Mutating a minibinder against a DUF1731 domain-containing protein

Target, a DUF1731 domain-containing protein from Bacteroidota: MAPVKAFGKRLVILRTGIVLSNEGGALVEFKKPLLFKTAAILGAGNQMISWIHVDDLCNQYIYAIENEQMNGVYNAVAPTPVSNKTLTIELAKKICGSLYIPFYVPAFVLKIVLGEMSIEVLKSATVSSRKMEAAGFQFQYPTINDALTQLTS

Starting minibinder: QRREVVIYLDFLARPAYPREAREDLILQLMIRVIQRIGRRHGLSPAAVERLARRAADAVIALQDEYRRRQ

Computed backbone of the complex, before any changes:
């Protein structure tokens, strides 16, 4: 077993947002209530989500391998964060068309169901993609509409 | 020739990504990366899966090492 060698190696840190994928993660959970035509908005739904399509994350990983100018910390997120409400409603429109019932899940219900995790789902997290864009990366799915269109097709 | 690179995935929403979920995402990512890079090399689905599991294990080990240095 060779020792880990940091000398002379380039280090890239990808600070990764909520990854949107049909193979697991938050999107699969957001889709479950829509099987019953219910769009579940968590709390008031104002909390902001920094997200990235899984294929853009893959492309950024490859970009970091191939572009020796990249060094240091980059945010792996799409350019525009979205609120929980916006994401939930846009997803509902893609899956159900106009045939869904929006429902706000009160914070006290989230606390009962999720315990301390309710704090994390009600927090906002916004970070900038500008350093990655300045490195020349071009997003395949820069908007939530583009991403959800592909992920519901 | 390219310099070797170390890429660390720092998940911003750690409570929403417990360890098992992070490892699954790393595997999903490695499958996609290896398919994308190896597309012209005709890798079988089994070969892609084997390489992705090895790559994911290596990435997970790097994640653990980085965390110890924090």
């Amino acid at each position: 077993m060779a020792p880990v060698k940091a000398f002379g190696k380039r280090l890239v840190i990808l600070r990764t947002g909520i990854v949107l994928s049909n193979e697991g993660g938050a999107l699969v959970e957001f889709k479950k209530p829509l099987l019953f035509k219910t769009a579940a908005i968590l709390g008031a739904g104002n909390q902001m989500i920094s997200w990235i399509h899984v294929d853009d994350l893959c492309n950024q990983y490859i970009y970091a391998i191939e572009n020796e100018q990249m060094n240091g910390v980059y945010n792996a997120v799409a350019p525009t964060p979205v609120s929980n409400k916006t994401l939930t409603i846009e997803l509902a429109k893609k899956i159900c068309g106009s045939l869904y019932i929006p429902f706000y899940v009160p914070a006290f219900v989230l606390k009962i169901v999720l315990g301390e995790m309710s704090i994390e789902v009600l927090k906002s997290a916004t970070v900038s993609s500008r350093k990655m864009e300045a490195a020349g990366f071009q997003f395949q799915y820069p908007t939530i509409n583009d991403a959800l269109t592909q992920l519901t097709s | 020739q390219r310099r070797e690179v170390v890429i660390y995935l720092d998940f911003l929403a750690r409570p929403a990504y417990p360890r098992e979920a992070r490892e699954d995402l790393i595997l999903q990512l490695m499958i996609r990366v290896i398919q994308r890079i190896g597309r012209r090399h005709g890798l079988s689905p089994a070969a892609v899966e084997r390489l992705a599991r090895r790559a994911a294990d290596a990435v997970i080990a790097l994640q653990d090492e980085y965390r110890r240095r924090q």

Every structure and binding outcome here is a computed prediction, with no measured affinity behind it.

1. Q: Binder Phe11 rests on target Thr16, and binder Glu65 on target Val4. Is the target predicted to be bound less tightly after F11Y and E65A?

A: Yes, far less tightly, so the starting design remains the baseline, the best so far. Tyr11 only grazes target Thr16, Ala65 has no lasting contact, and binder Tyr17 loses its hydrogen bond to the target's Val19 backbone. Either mutation could be responsible.

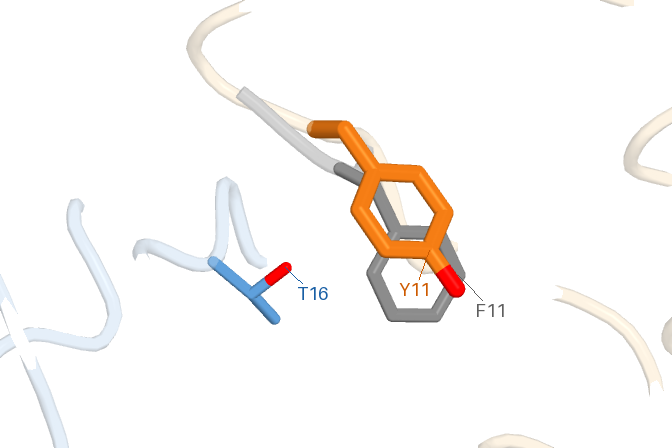
F11Y beside target Thr16, with the old side chain gray, the new one orange and the target blue. Each close-up shows one of several predicted models, with close polar atoms joined by dashes; a bond that most other predictions lack is treated as absent in the text.

2. Q: Binder Ile7 nestles against target Leu14, Tyr61, Ala64 and Ile65, while binder Tyr8 touches target Ile13 and pairs its backbone with Val12 and Leu14. Do I7Y and Y8F favour or disfavour predicted binding?

A: They strongly disfavour it. The binder shifts: Tyr7 now meets target Leu11 and Val12, and Phe8 takes over target Leu14 and Tyr61. The strand seems to slip by one residue, perhaps because tyrosine fits poorly in isoleucine's place.

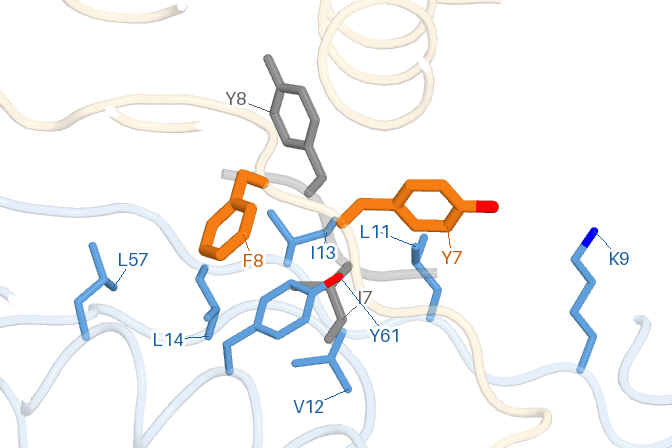
I7Y and Y8F with target Leu11, Val12, Leu14 and Tyr61.

3. Q: Binder Phe11 touches target Thr16, and Val33, in the binder's first helix, touches target Tyr61 and Ile62. Is the F11N, V33L candidate predicted to be the better binder?

A: No, it is predicted to be much worse. Asn11 hardly reaches target Thr16, and Leu33 keeps only target Ile62. Thinner nonpolar packing at both sites may explain this.

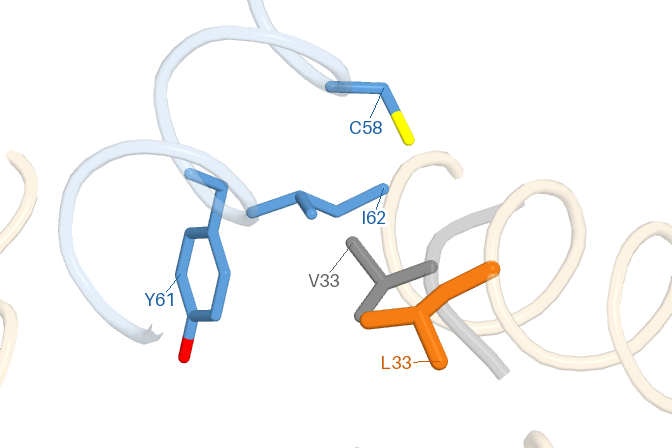
V33L near target Cys58, Tyr61 and Ile62.

4. Q: Binder Ile7 fills the nonpolar patch around target Leu14 and Tyr61, and binder Phe11 lies on target Thr16. Is the I7S, F11Y candidate expected to retain less affinity than the baseline?

A: Yes, much less. Ser7 just brushes target Leu14, Tyr11 moves to target Gly17 and Ile18, and the displaced binder loses backbone pairing with target Arg10. Small, polar serine probably cannot anchor the strand, though F11Y may contribute.

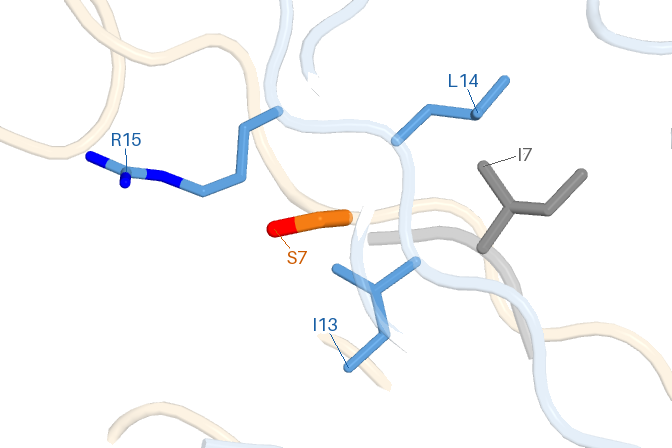
I7S near target Ile13, Leu14 and Arg15, with the old binder overlaid on the new pose.

5. Q: Binder Tyr8 leans on target Ile13 within the paired strands, and binder Leu25 on target Val19. Do Y8I and L25Y loosen the modelled grip on the target?

A: No, it is about as tight, and the baseline stands. Ile8 keeps its backbone hydrogen bonds and touches target Val4, Leu11 and Ile13, while Tyr25 still meets target Val19. Both positions appear to accept another sizeable hydrophobic side chain.

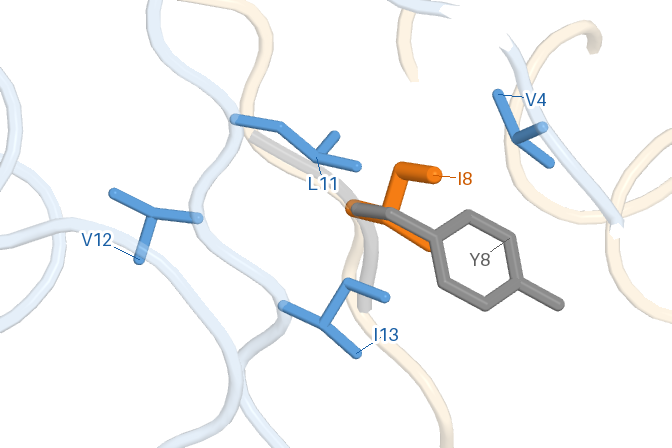
Y8I among target Val4, Leu11, Val12 and Ile13.

6. Q: Binder Val6 contacts target Lys9 and Leu11 and pairs its backbone with Arg10 and Val12; binder Ile37 grazes target Ile65. Are V6G and I37E predicted to help or hinder binding?

A: They hinder it greatly. Gly6 keeps only the backbone bonds, Glu37 makes no stable contact, and the salt bridge from binder Glu4 to target Lys9 disappears. Flexible glycine may loosen the strand, and a charge may be unwelcome near target Ile65.

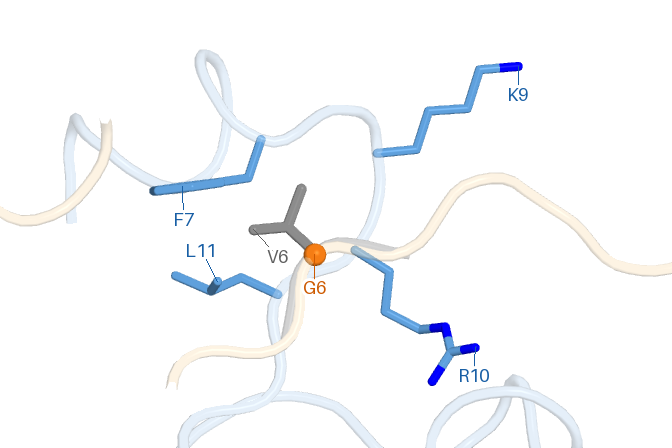
V6G near target Lys9, Arg10 and Leu11.

7. Q: Binder Leu9 sits against target Leu14 and Tyr61, and binder Asp24 lightly touches target Glu23. Do L9W and D24S make a better predicted binder?

A: No, a far worse one. Trp9 lies on target Thr16 instead, Ser24 has no regular partner, and the binder's N-terminus lets go of target Glu68. The large indole ring is plausibly too bulky for leucine's site.

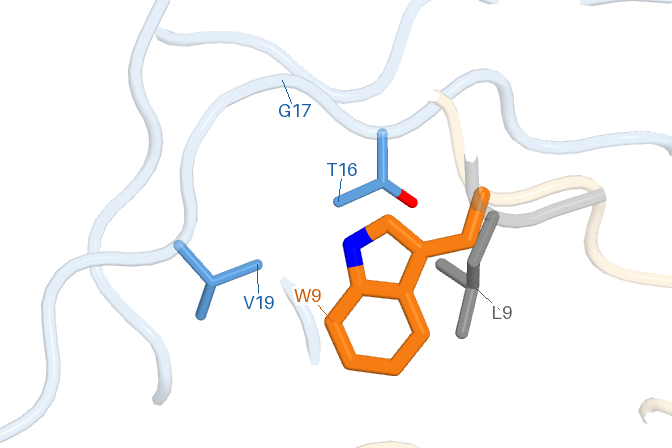
L9W near target Thr16, Gly17 and Val19, with the old binder overlaid on the new pose.

8. Q: Binder Ile7 sits between the target's strand at Leu14 and its helix at Tyr61; binder Ala16 skims target Met117. Does the I7Y, A16M candidate keep less computed affinity than the baseline?

A: Yes, far less. Met16 gains target Val121, but Tyr7 leaves the helix and only skims target Leu14 and Thr16. Both candidates carrying I7Y fare badly, suggesting a poor fit for the ring.

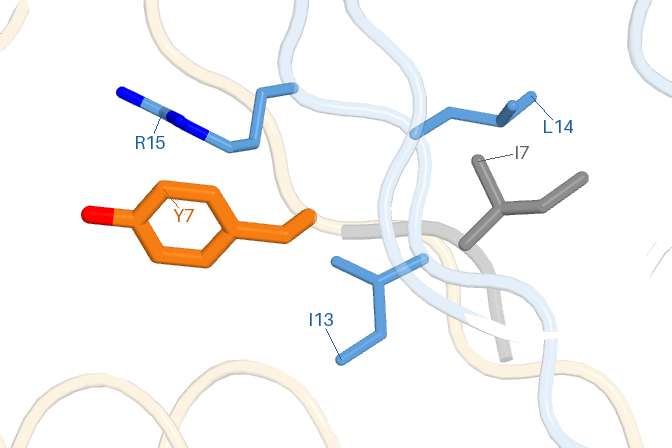
I7Y near target Ile13, Leu14 and Arg15, with the old binder overlaid on the new pose.

9. Q: Binder Tyr17 hydrogen-bonds to the target's Val19 backbone, and binder Val33 contacts target Tyr61 and Ile62. Is the target expected to be held less tightly after Y17F and V33M?

A: Yes, less tightly. Phe17, lacking the hydroxyl, loses its hold, and Met33 gives up target Tyr61, as Leu33 does. Either loss could account for the decline.

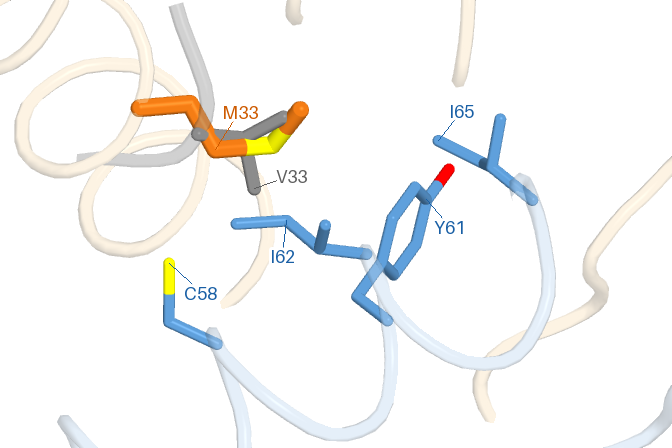
V33M near target Cys58, Tyr61, Ile62 and Ile65.

10. Q: Binder Arg2 lies against target Glu66 and Glu68; binder Gln28 hydrogen-bonds to target Ser21 and touches Glu23. Do R2K and Q28E favour or disfavour modelled binding?

A: They favour it, and both enter the baseline. Lys2 keeps only target Glu68, Glu28 preserves glutamine's contacts, and binder Arg32 loses its salt bridge to target Glu23. These contacts do not explain the gain, and neither mutation can be credited alone.

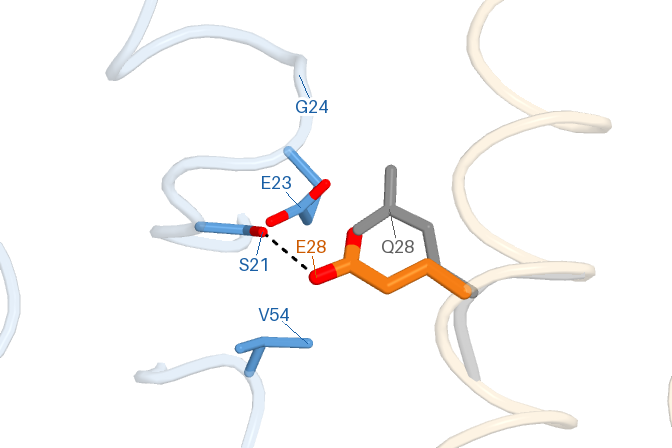
Q28E near target Ser21, Glu23 and Val54.

11. Q: Binder Val5 touches target Arg10 and Ile65; binder Leu12 touches target Arg15, Thr16 and Val127 and bonds to the Thr16 backbone. Is the V5A, L12R candidate predicted to bind better?

A: No, worse. Ala5 scarcely reaches target Arg10, and Arg12 has no consistent contact. Alanine is probably too short, and arginine may be repelled by target Arg15.

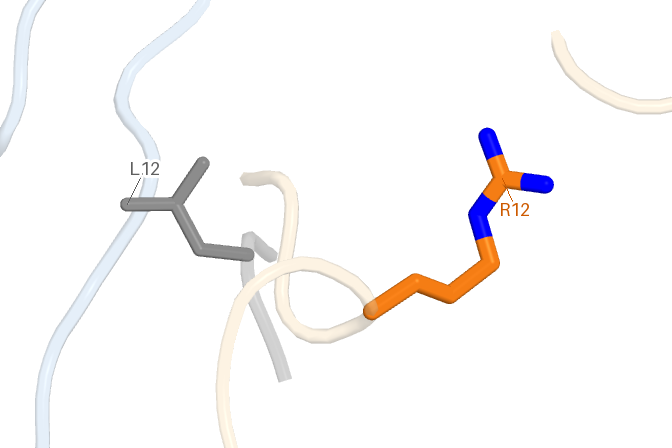
L12R with the old binder overlaid on the new pose and no target residue close enough to draw.

12. Q: Binder Ala13 grazes target Ile18. Binder Arg36 forms a salt bridge with target Asp55, hydrogen-bonds to Asn59 and lies along Cys58 and Ile62. Do A13L and R36A leave less predicted affinity than the baseline has?

A: Yes, much less. Leu13 settles on target Ile18, but Ala36 retains only a faint touch on target Ile62. Losing arginine's charge and reach is the likelier cause.

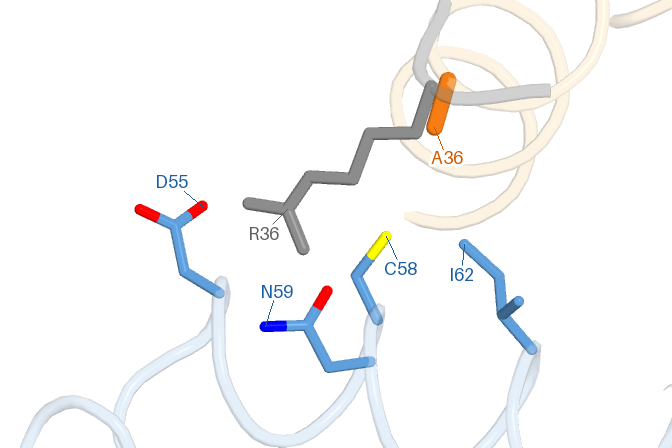
R36A near target Asp55, Cys58, Asn59 and Ile62.

13. Q: Binder Arg3 hydrogen-bonds to target Gly8, Lys9 and Glu68 and touches Arg10. Binder Arg32 pairs with target Asp55 and rests on Val54 and Cys58. Is modelled binding less tight after R3Y and R32K?

A: Yes, it is less tight. Lys32 reproduces arginine's contacts, whereas Tyr3 holds none reliably. That points to the lost hydrogen bonds at binder position 3, without proving it.

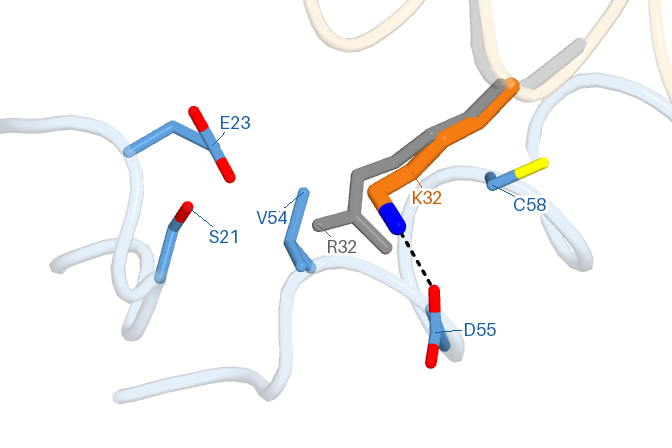
R32K near target Val54, Asp55 and Cys58.

14. Q: Binder Leu9 contacts target Leu14 and Tyr61, and binder Arg40 forms a salt bridge with target Glu66. Are L9F and R40M expected to favour binding or disfavour it?

A: They disfavour it. Phe9 keeps both contacts and adds target Leu57, but neutral Met40 loses the target. The missing salt bridge may matter, or the ring may crowd its site.

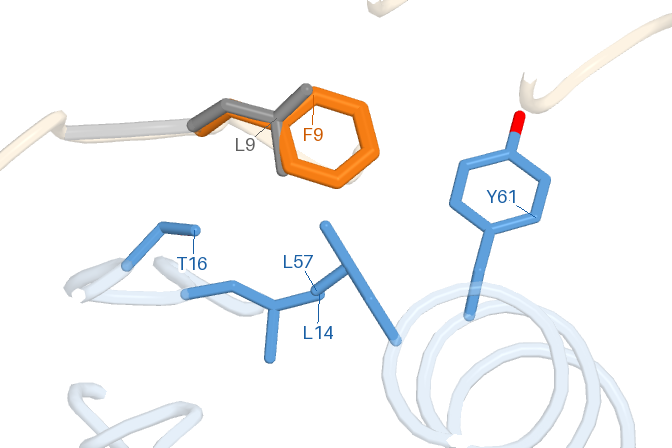
L9F among target Leu14, Thr16, Leu57 and Tyr61.

15. Q: Binder Pro15, in a loop, touches target Glu120, while binder Ile34 has no lasting target contact. Is the P15G, I34V candidate the better predicted binder?

A: Yes, it is predicted to be better and becomes the baseline. Gly15 only brushes target Met117 and Glu120, and Val34 stays off the interface. Glycine might let the loop relax, but the contacts offer no explanation.

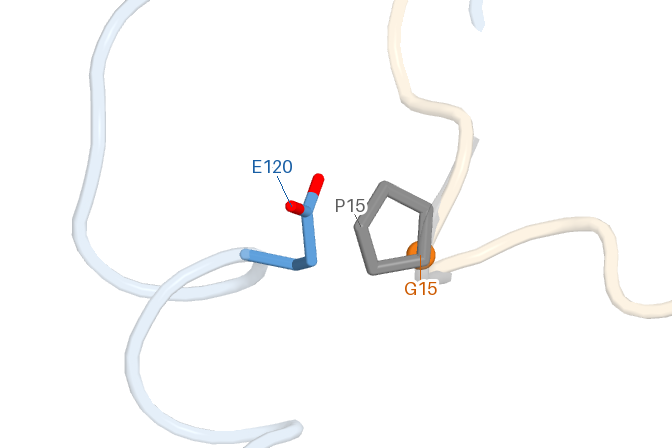
P15G beside target Glu120.

16. Q: Binder Ile7 now touches target Leu14, Tyr61 and Ala64, and binder Arg36 still bonds to target Asp55 and Asn59. Is the I7M, R36M candidate computed to retain less affinity than the baseline?

A: Yes, far less. Met7 adds target Val12 and Ile65, while Met36 rests on target Cys58 and Ile62 without either polar bond. Together with R36A, this suggests that packing cannot replace arginine's polar tip, although I7M may also cost something.

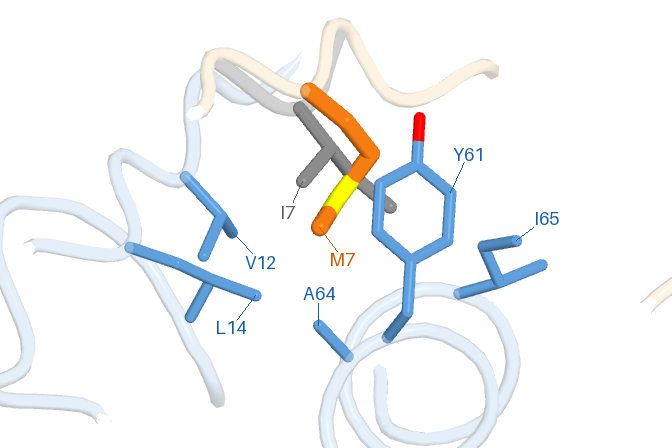
I7M among target Val12, Leu14, Tyr61, Ala64 and Ile65.

17. Q: Binder Leu9 rests on target Leu14, and binder Glu28 contacts target Ser21 and Glu23. Is the target predicted to be held less tightly after L9E and E28D?

A: Yes, less tightly. Asp28 keeps glutamate's contacts, while Glu9 trades its packing for hydrogen bonds to target Thr16 and Tyr61. These probably do not repay the cost of placing a charge in nonpolar surroundings.

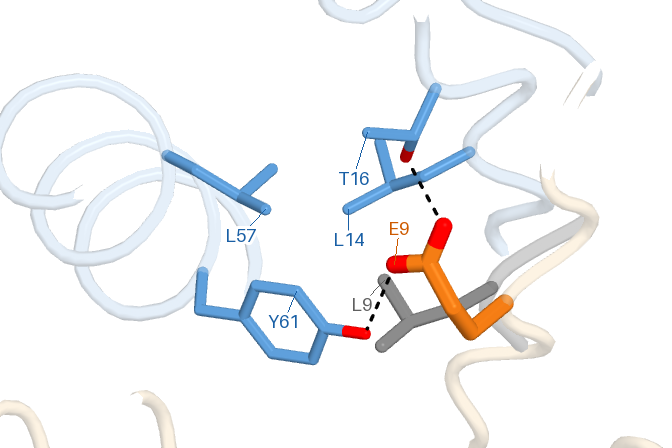
L9E among target Leu14, Thr16, Leu57 and Tyr61.

18. Q: Binder Asp10 pairs its backbone with target Leu14 and Thr16 and touches Arg15; binder Val33 touches target Cys58, Tyr61 and Ile62. Do D10N and V33R favour or disfavour predicted binding?

A: Neither, it seems, so the baseline stays. Asn10 keeps the same contacts, suggesting that the charge is dispensable. Arg33 retains target Tyr61 and Ile62, presumably through its long aliphatic stem.

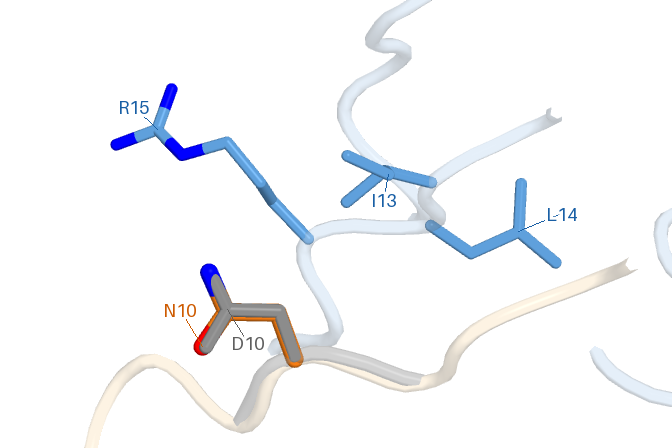
D10N near target Ile13, Leu14 and Arg15.

19. Q: Binder Leu9 contacts target Leu14, and binder Arg68 has no regular partner on the target. Do L9V and R68K yield the better predicted binder?

A: No, a worse one. Val9 touches target Tyr61 instead of Leu14, and Lys68 remains out of contact. Since larger, smaller and charged replacements all accompany declines, leucine's shape seems well suited to binder position 9.

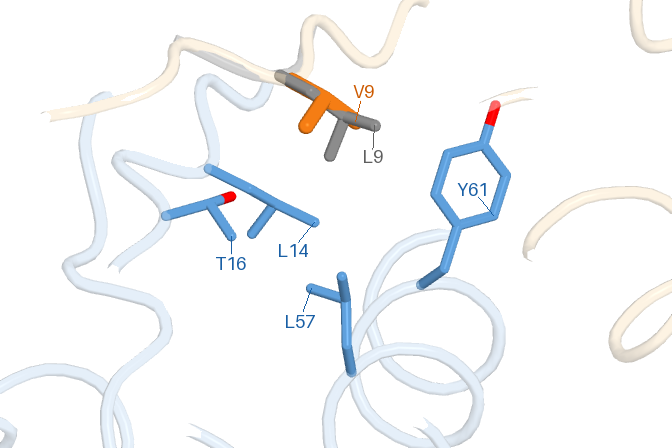
L9V among target Leu14, Thr16, Leu57 and Tyr61.

The best design overall is candidate 15, which carries R2K, Q28E, P15G and I34V and is predicted to bind better than the starting design, with a confidently modelled interface.

Final sequence: QKREVVIYLDFLARGAYPREAREDLILELMIRVVQRIGRRHGLSPAAVERLARRAADAVIALQDEYRRRQ

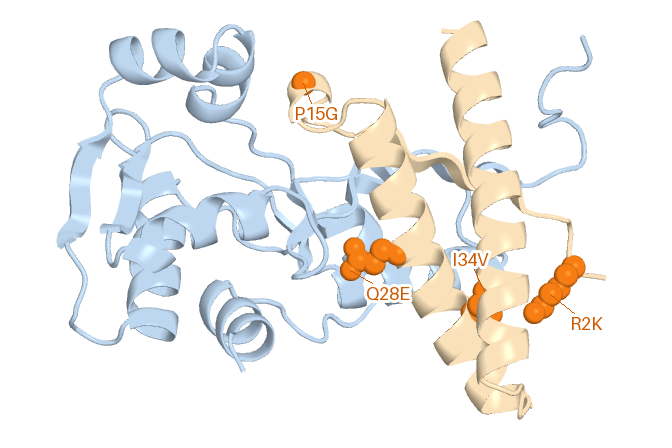
The final complex, with the target pale blue, the binder pale orange and the mutated side chains as orange spheres.

What does this target want? Mutations come in pairs, so each preference is an inference. The predictions favour a binder strand, running from Glu4 to the loop residue Leu12, whose backbone pairs with the target from Arg10 to Thr16. Binder Ile7 and Leu9 supply medium-sized aliphatic side chains for the patch around target Leu14 and Tyr61, supported by binder Val5, Val6, Phe11 and Leu12. Binder position 8 accepts tyrosine or isoleucine, and position 10 aspartate or asparagine.

On the binder's helix, the predictions favour Arg36 facing target Asp55 and Asn59, and a residue at position 33 that keeps contact with target Tyr61, as valine and arginine do. Binder Arg3, Tyr17, Arg32 and Arg40 provide further polar links that appear worth keeping. The predictions discourage replacing binder Ile7 or Leu9, shrinking Val5 or Val6, putting a positive charge at position 12, or removing the charge at position 36, even when other contacts are gained.